The target was small ribosomal subunit protein bS6c.

Target sequence: MKQILKTNSYESMVILSSQCTETELKTIALSYAKQLKKLGASDISVISRGRRDFAYPAKNSKTGYFVEMYFNCSPQILPNYETKLKLDKNVIRSLITNLKKN

Starting minibinder sequence: PDLAEAEAILDDIMDGLMEALFEAAGSEPGVWRLPDSSPAGKLLTAFWKEYNATSDIKKKARILIKSLKKLKKLDPKQAKAANRLMARARKLIN

Structure prediction before any mutation:
Amino acid sequence: MKQILKTNSYESMVILSSQCTETELKTIALSYAKQLKKLGASDISVISRGRRDFAYPAKNSKTGYFVEMYFNCSPQILPNYETKLKLDKNVIRSLITNLKKN
Amino acid sequence: PDLAEAEAILDDIMDGLMEALFEAAGSEPGVWRLPDSSPAGKLLTAFWKEYNATSDIKKKARILIKSLKKLKKLDPKQAKAANRLMARARKLIN
């Protein structure tokens, strides 16, 4: 049976470079929402949490822009999405959390 | 344009439609919610079903134009963007 048997709810926290302008941040955040939809995700929300300082100051202690993405999808699309995030030079850090059983 | 170029043009127009739908779904600054049950979500779902059901360049362009007209009615603030995208799609039909 080749039907979508399982979808999970995920949160994708994406931290973007503080060197981006407000317009660039919106464009980047919406570009990932578009990619998620192309990959088959549903019920997509994008929430900008604004600029925040990193919890651990280091040699390059900096602020970043925090964007939360919420969506439902088959787990099988996540590697494609994660690869795009890892290759994007504007993305400082990202984390995907399964919301169903936490 | 050759086939590859036409497909690239279609992809650009489709990305523009999707971005405009996310913009139309925005309810407050910094928040864009696109539930599948919302008017914008339903438009996107219907578009995606038709768009992926064909590989014909001209049919895809017509589907984009139809969906962009629905977008203009849904969110008039997107009319300028929608008109630009429709003009590009019309060039593919001749």

All structures and effects on binding described here were predicted by computation, and none was measured.

The first design changed binder Val31 to Leu, at a strand position that rested against target Ile47. The mutation was predicted to weaken binding relative to the starting sequence, which remained the baseline. Leucine still reached Ile47, so the cost may have reflected valine's greater preference for strands.

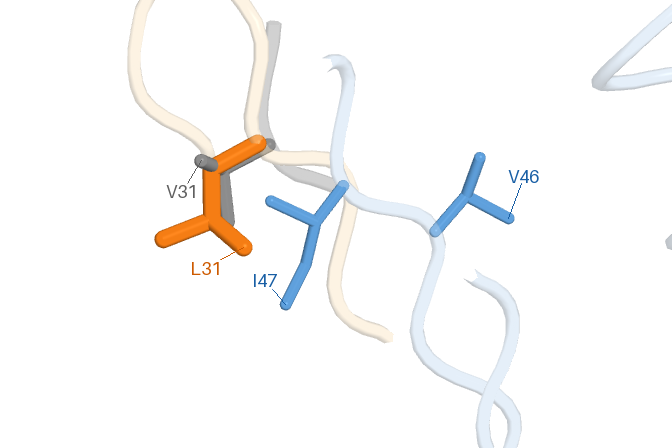
Val31 to Leu beside target Val46 and Ile47, with the old side chain in gray, the new one in orange and target residues in blue. Here and below, any dashes link polar atoms that lie close in one sampled model; only those that persist from model to model count as bonds in the text.

Binder Asp36 was next changed to Glu. This loop aspartate formed a salt bridge with target Lys37, lay against target Ser42 and Asp43, and shared backbone-mediated hydrogen bonds with Asp43. The design was predicted to bind more weakly. Glutamate kept the polar interactions but lost the close packing, suggesting that its extra length fitted poorly.

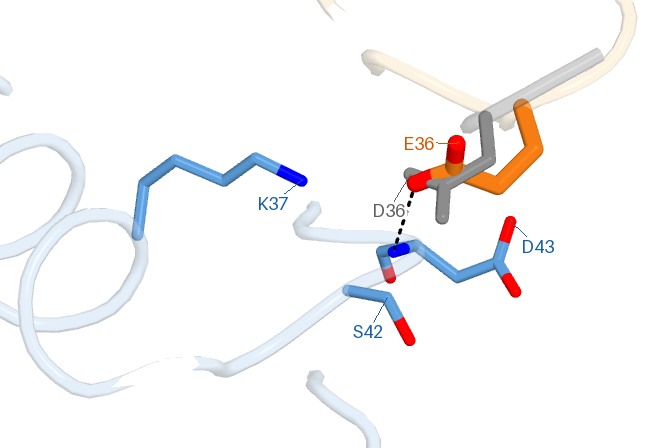
Asp36 to Glu, with target Lys37, Ser42 and Asp43.

Asp36 to Trp replaced the same binder residue, beside target Lys37, Ser42 and Asp43. This was computed to be strongly unfavorable. No reliable binding arrangement emerged, but a bulky, neutral ring would plausibly crowd the site and could not form the salt bridge.

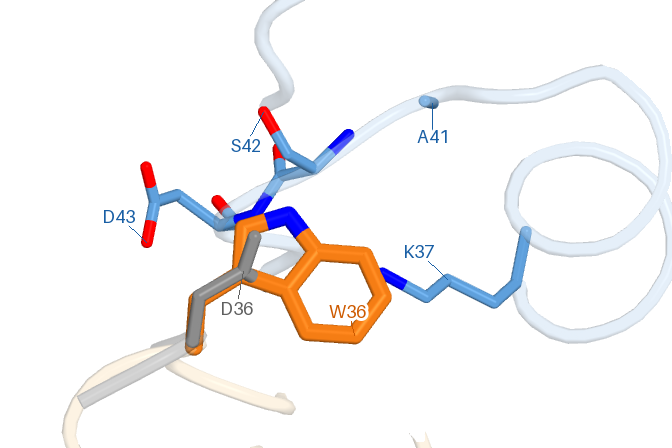
Asp36 to Trp laid onto the baseline pose, with target Lys37, Ala41, Ser42 and Asp43.

In the binder's fourth helix, Arg84, which had no persistent contact with the target, was mutated to Lys. Predicted binding was essentially unchanged, and arginine was retained. Lysine likewise stayed clear of the target and preserved the charge.

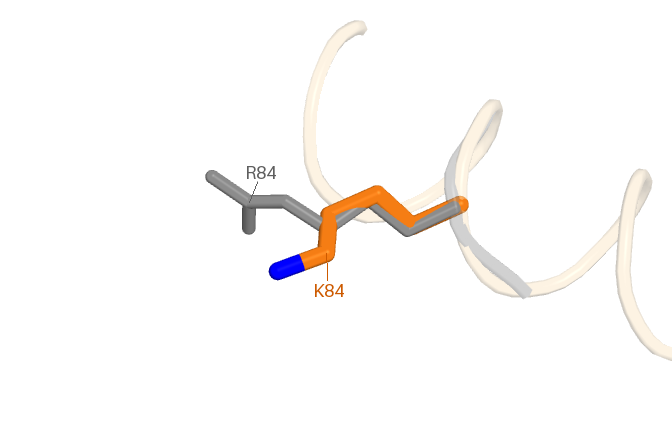
Arg84 to Lys, with no target residue near enough to show.

Met14 to Glu altered a residue in the binder's first helix that leaned on target Lys38. The mutation was predicted to improve binding and entered the baseline. Glutamate lay along target Lys34 and formed a salt bridge with it, and binder Trp48 also gained contact with that lysine. Charge pairing on this lysine-rich target helix probably outweighed some lost packing by binder Met18 and Phe22.

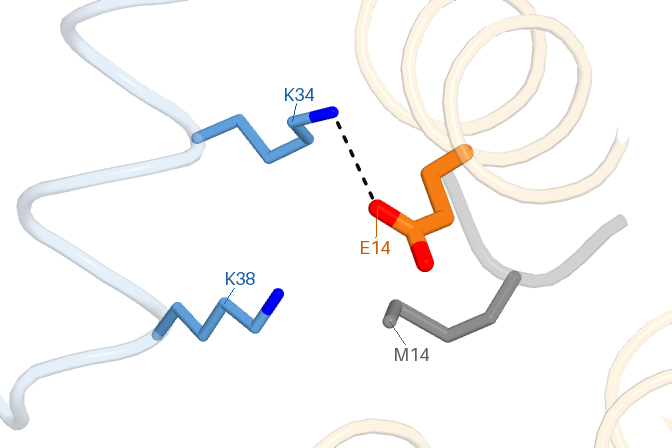
Met14 to Glu, with target Lys34 and Lys38.

Binder Phe22, whose ring covered target Leu30 and Ala33, was changed to Thr. The result was computed to be neutral and was not carried forward. Threonine only grazed Leu30, but binder Met18 gained contact with Ala33, which may have compensated for the missing ring.

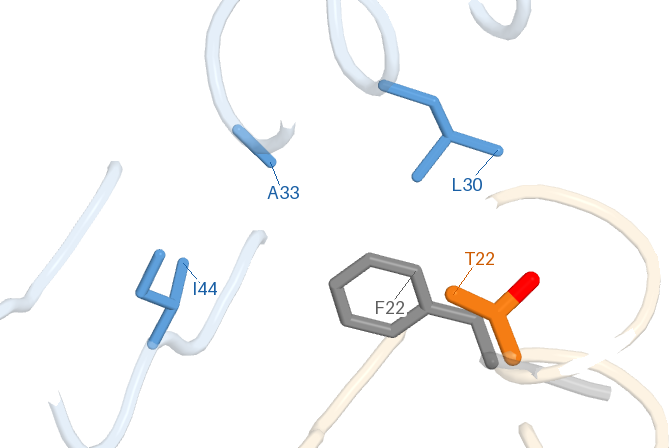
Phe22 to Thr, with target Leu30, Ala33 and Ile44.

The next design changed Trp32 to Tyr in the binder's strand, where tryptophan contacted target Lys26, Leu30 and Val46. It was predicted to bind about as well as the baseline, which kept tryptophan. Tyrosine lost the packing against Val46 but preserved the backbone hydrogen bond to it and the contacts with Lys26 and Leu30, so a smaller aromatic ring appeared sufficient.

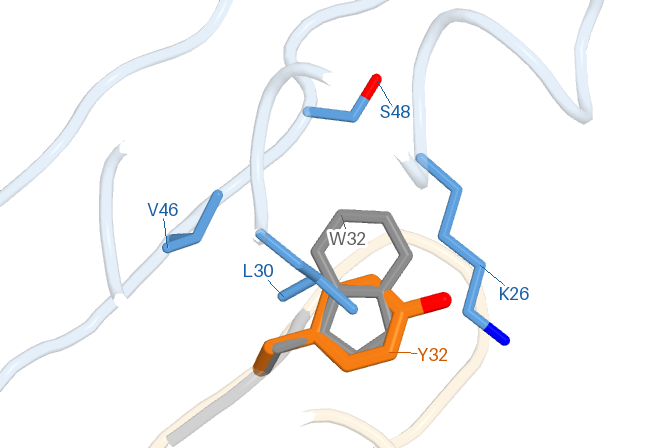
Trp32 to Tyr, with target Lys26, Leu30, Val46 and Ser48.

Binder Arg84, still away from the interface, was again changed to Lys, now alongside Glu14. The computed effect was negligible, and the baseline stood. As before, lysine formed no lasting interaction with the target.

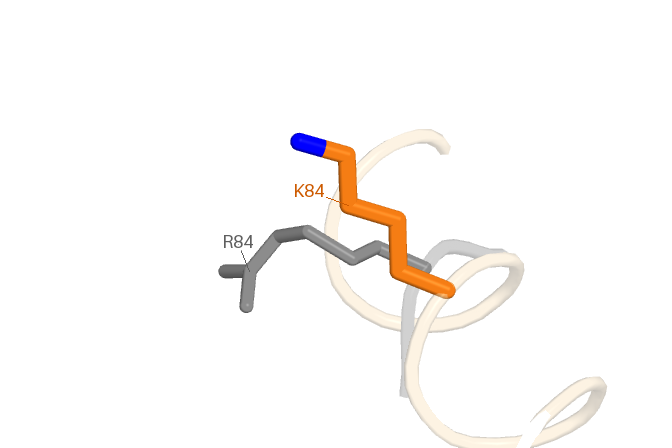
Arg84 to Lys, with no target residue within drawing range.

Asn52 to Gln lengthened a side chain in the binder's second helix that only brushed target Lys38. This design was predicted to bind more tightly and became the baseline. Glutamine formed a hydrogen bond to the backbone of Lys38, probably because the added methylene brought its amide within reach.

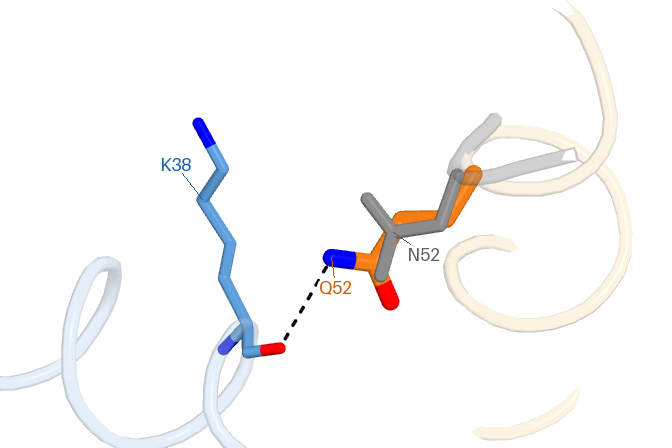
Asn52 to Gln, with target Lys38.

Binder Asp15, which formed a salt bridge with target Lys34, was mutated to Thr. Predicted binding hardly moved, and aspartate stayed. Threonine hydrogen-bonded to Lys34 and touched target Leu30, perhaps offsetting the lost charge pair and the accompanying loss of a salt bridge between binder Glu23 and target Lys26.

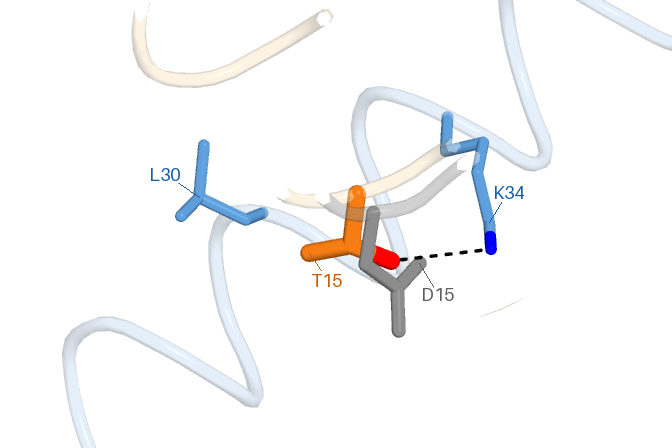
Asp15 to Thr, with target Leu30 and Lys34.

Leu44 to Ala shortened a residue in the binder's second helix that pressed against target Lys37. The mutation was computed to be favorable and joined the baseline. Alanine made only marginal contact with Lys37, while binder Met18 now reached that lysine and binder Glu14 settled against target Lys34. Removing bulk may have let the first helix sit more closely on the target.

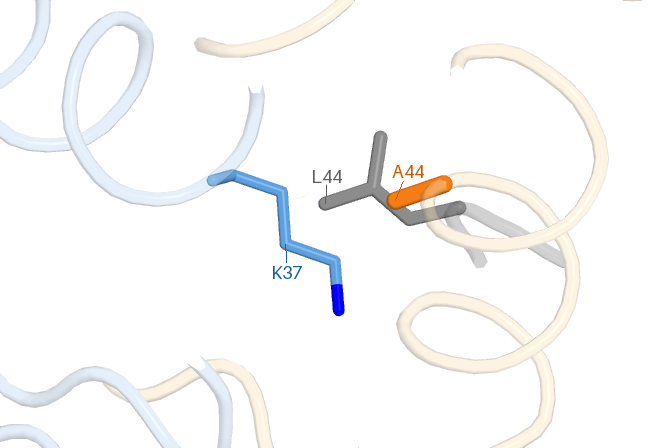
Leu44 to Ala, with target Lys37.

Binder Glu19, then lying against target Leu30, was changed to Asp. This was predicted to impair binding. Aspartate left Leu30 and paired with target Lys34, while binder Asp11 and Glu14 lost their salt bridges to that lysine and Glu14 turned to target Lys38. The new pair apparently displaced existing interactions instead of adding to them.

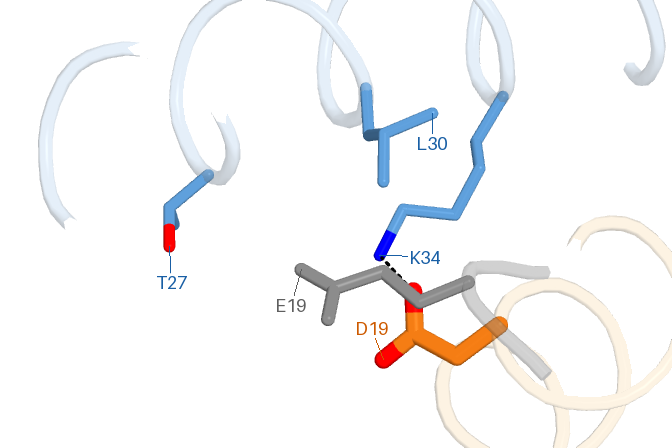
Glu19 to Asp, with target Thr27, Leu30 and Lys34.

Phe22 to Asn replaced the binder ring that now contacted target Leu30, Ala33 and Ile44. The design was predicted to bind far more weakly, and it could not be placed on the target with confidence. Threonine had been tolerated in an earlier baseline, so loss of the ring alone was an incomplete explanation. Asparagine is more polar and lacks threonine's methyl group, which may have made it harder to bury on this nonpolar patch.

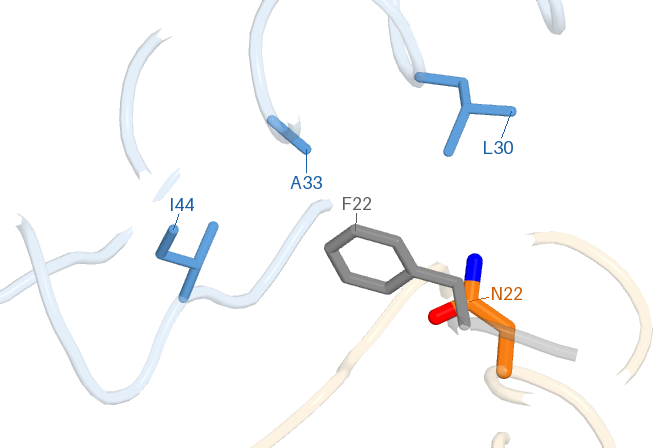
Phe22 to Asn, with target Leu30, Ala33 and Ile44.

Binder Thr45, hydrogen-bonded to target Lys37, was mutated to Gly. The change was computed to be roughly neutral and was not adopted. The hydrogen bond disappeared, while binder Glu14 gained a salt bridge with target Lys38 and binder Asp15 shifted its packing to target Ser31. Either the bond contributed little or these adjustments made up for it.

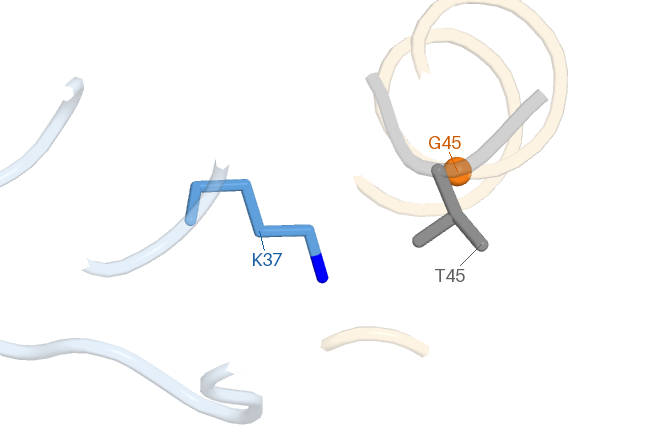
Thr45 to Gly, with target Lys37.

Leu34 to Val changed a binder strand residue whose backbone was hydrogen-bonded to that of target Ile44. The mutation was predicted to weaken binding. The backbone bond persisted, and the contacts did not explain the result.

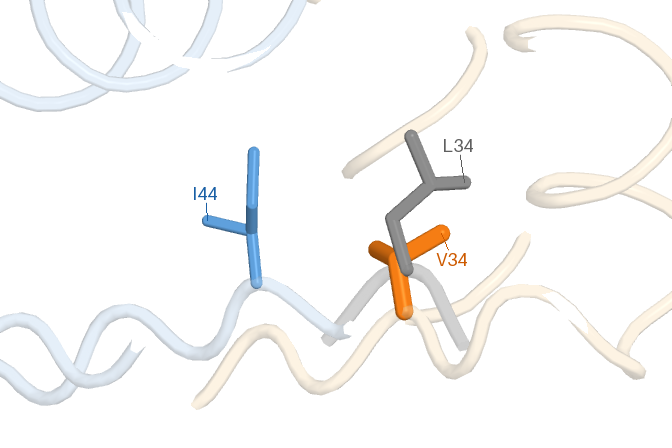
Leu34 to Val, with target Ile44.

In the binder's first helix, Asp11, a salt-bridge partner of target Lys34, was changed to Thr. Binding was predicted to stay about level, and the baseline was kept. Threonine scarcely reached the lysine, but binder Glu14 and Asp15 probably supplied enough negative charge nearby.

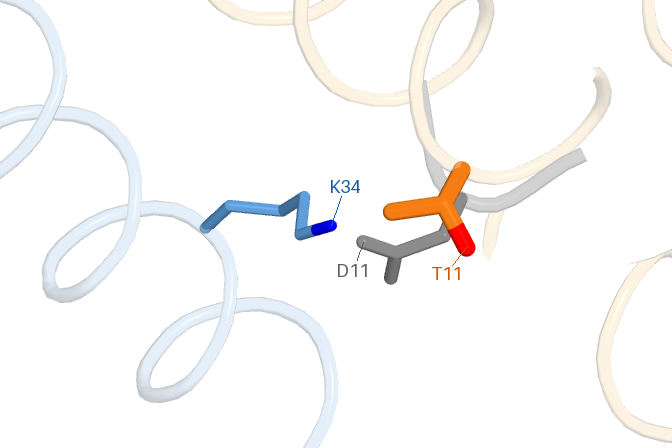
Asp11 to Thr, with target Lys34.

Binder Trp48, which lay across target Lys34, Lys37 and Lys38, was mutated to Asp. This was predicted to impair binding severely. Aspartate made only glancing contact with Lys37 and Lys38, and binder Glu14 lost its salt bridge with Lys34. The broad ring had probably covered the hydrocarbon portions of the lysines, a role that a short carboxylate could not fill despite its complementary charge.

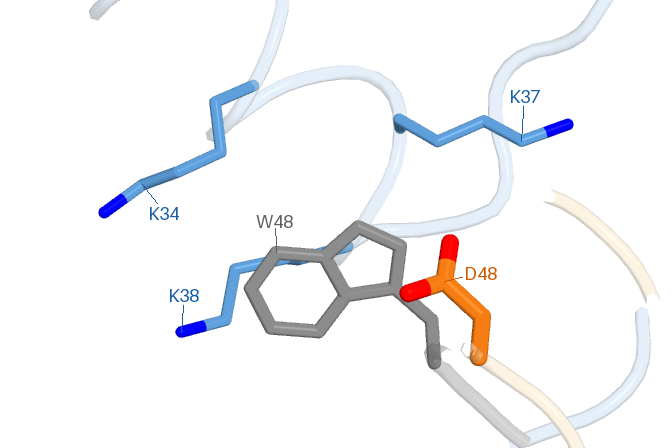
Trp48 to Asp, with target Lys34, Lys37 and Lys38.

Thr45 to Ser removed a methyl group from the binder residue that hydrogen-bonded to target Lys37. No appreciable change in binding was predicted, and threonine remained. Serine kept the bond, and together with the glycine variant this suggested that the position depended little on its side chain.

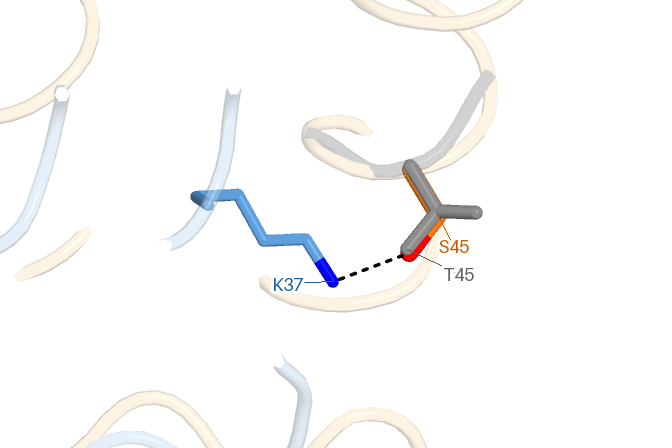
Thr45 to Ser, with target Lys37.

Binder Tyr51, a second-helix residue without sustained target contact, was changed to Asp. The mutation was computed to be about neutral and was not retained. Aspartate also failed to engage the target. Elsewhere, binder Glu14 lost its hold on target Lys34 and binder Ala44 gained contact with target Lys37, with no evident net effect.

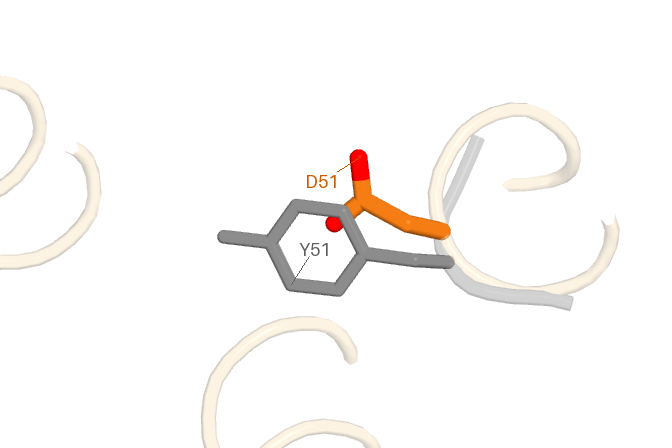
Tyr51 to Asp, with no target residue close enough to appear.

The best design combined Met14 to Glu, Asn52 to Gln and Leu44 to Ala. It was predicted to bind much more tightly than the starting sequence, and its interface was modelled with confidence.

Final sequence: PDLAEAEAILDDIEDGLMEALFEAAGSEPGVWRLPDSSPAGKLATAFWKEYQATSDIKKKARILIKSLKKLKKLDPKQAKAANRLMARARKLIN

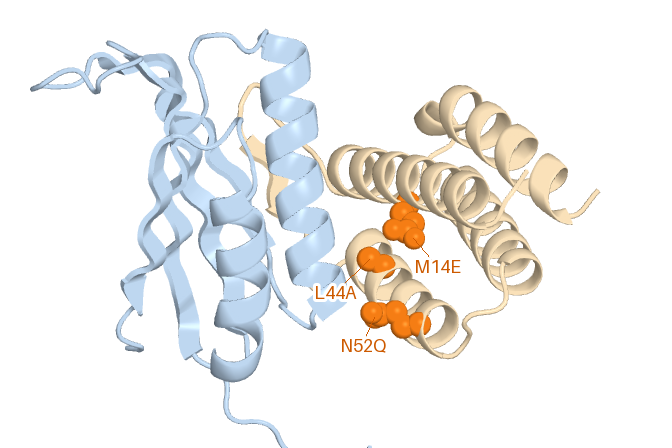
The final complex, with the target in pale blue, the binder in pale orange and the side chains that differ from the start as orange spheres.

Overall, the predictions favored a binder that met the target's lysine-rich helix with both negative charge and nonpolar surface. Binder Asp11, Glu14 and Asp15 surrounded target Lys34, although either aspartate could individually become threonine. Binder Met18 and the large aromatic Trp48 lay along the target lysines, Gln52 reached the backbone of target Lys38, and alanine was preferred to leucine at binder position 44. Binder Phe22 covered target Leu30, Ala33 and Ile44, and tolerated replacement by threonine.

Along the target's strand, the favored arrangement paired the backbones of binder Gly30, Trp32 and Leu34 with target Ser48, Val46 and Ile44. In the binder, the predictions preferred valine at position 31, leucine at 34 and a short acidic side chain at 36, and accepted either tryptophan or tyrosine at 32. They argued against shortening binder Glu19 or lengthening Asp36, and most strongly against a bulky ring at position 36, asparagine at 22, or aspartate in place of Trp48.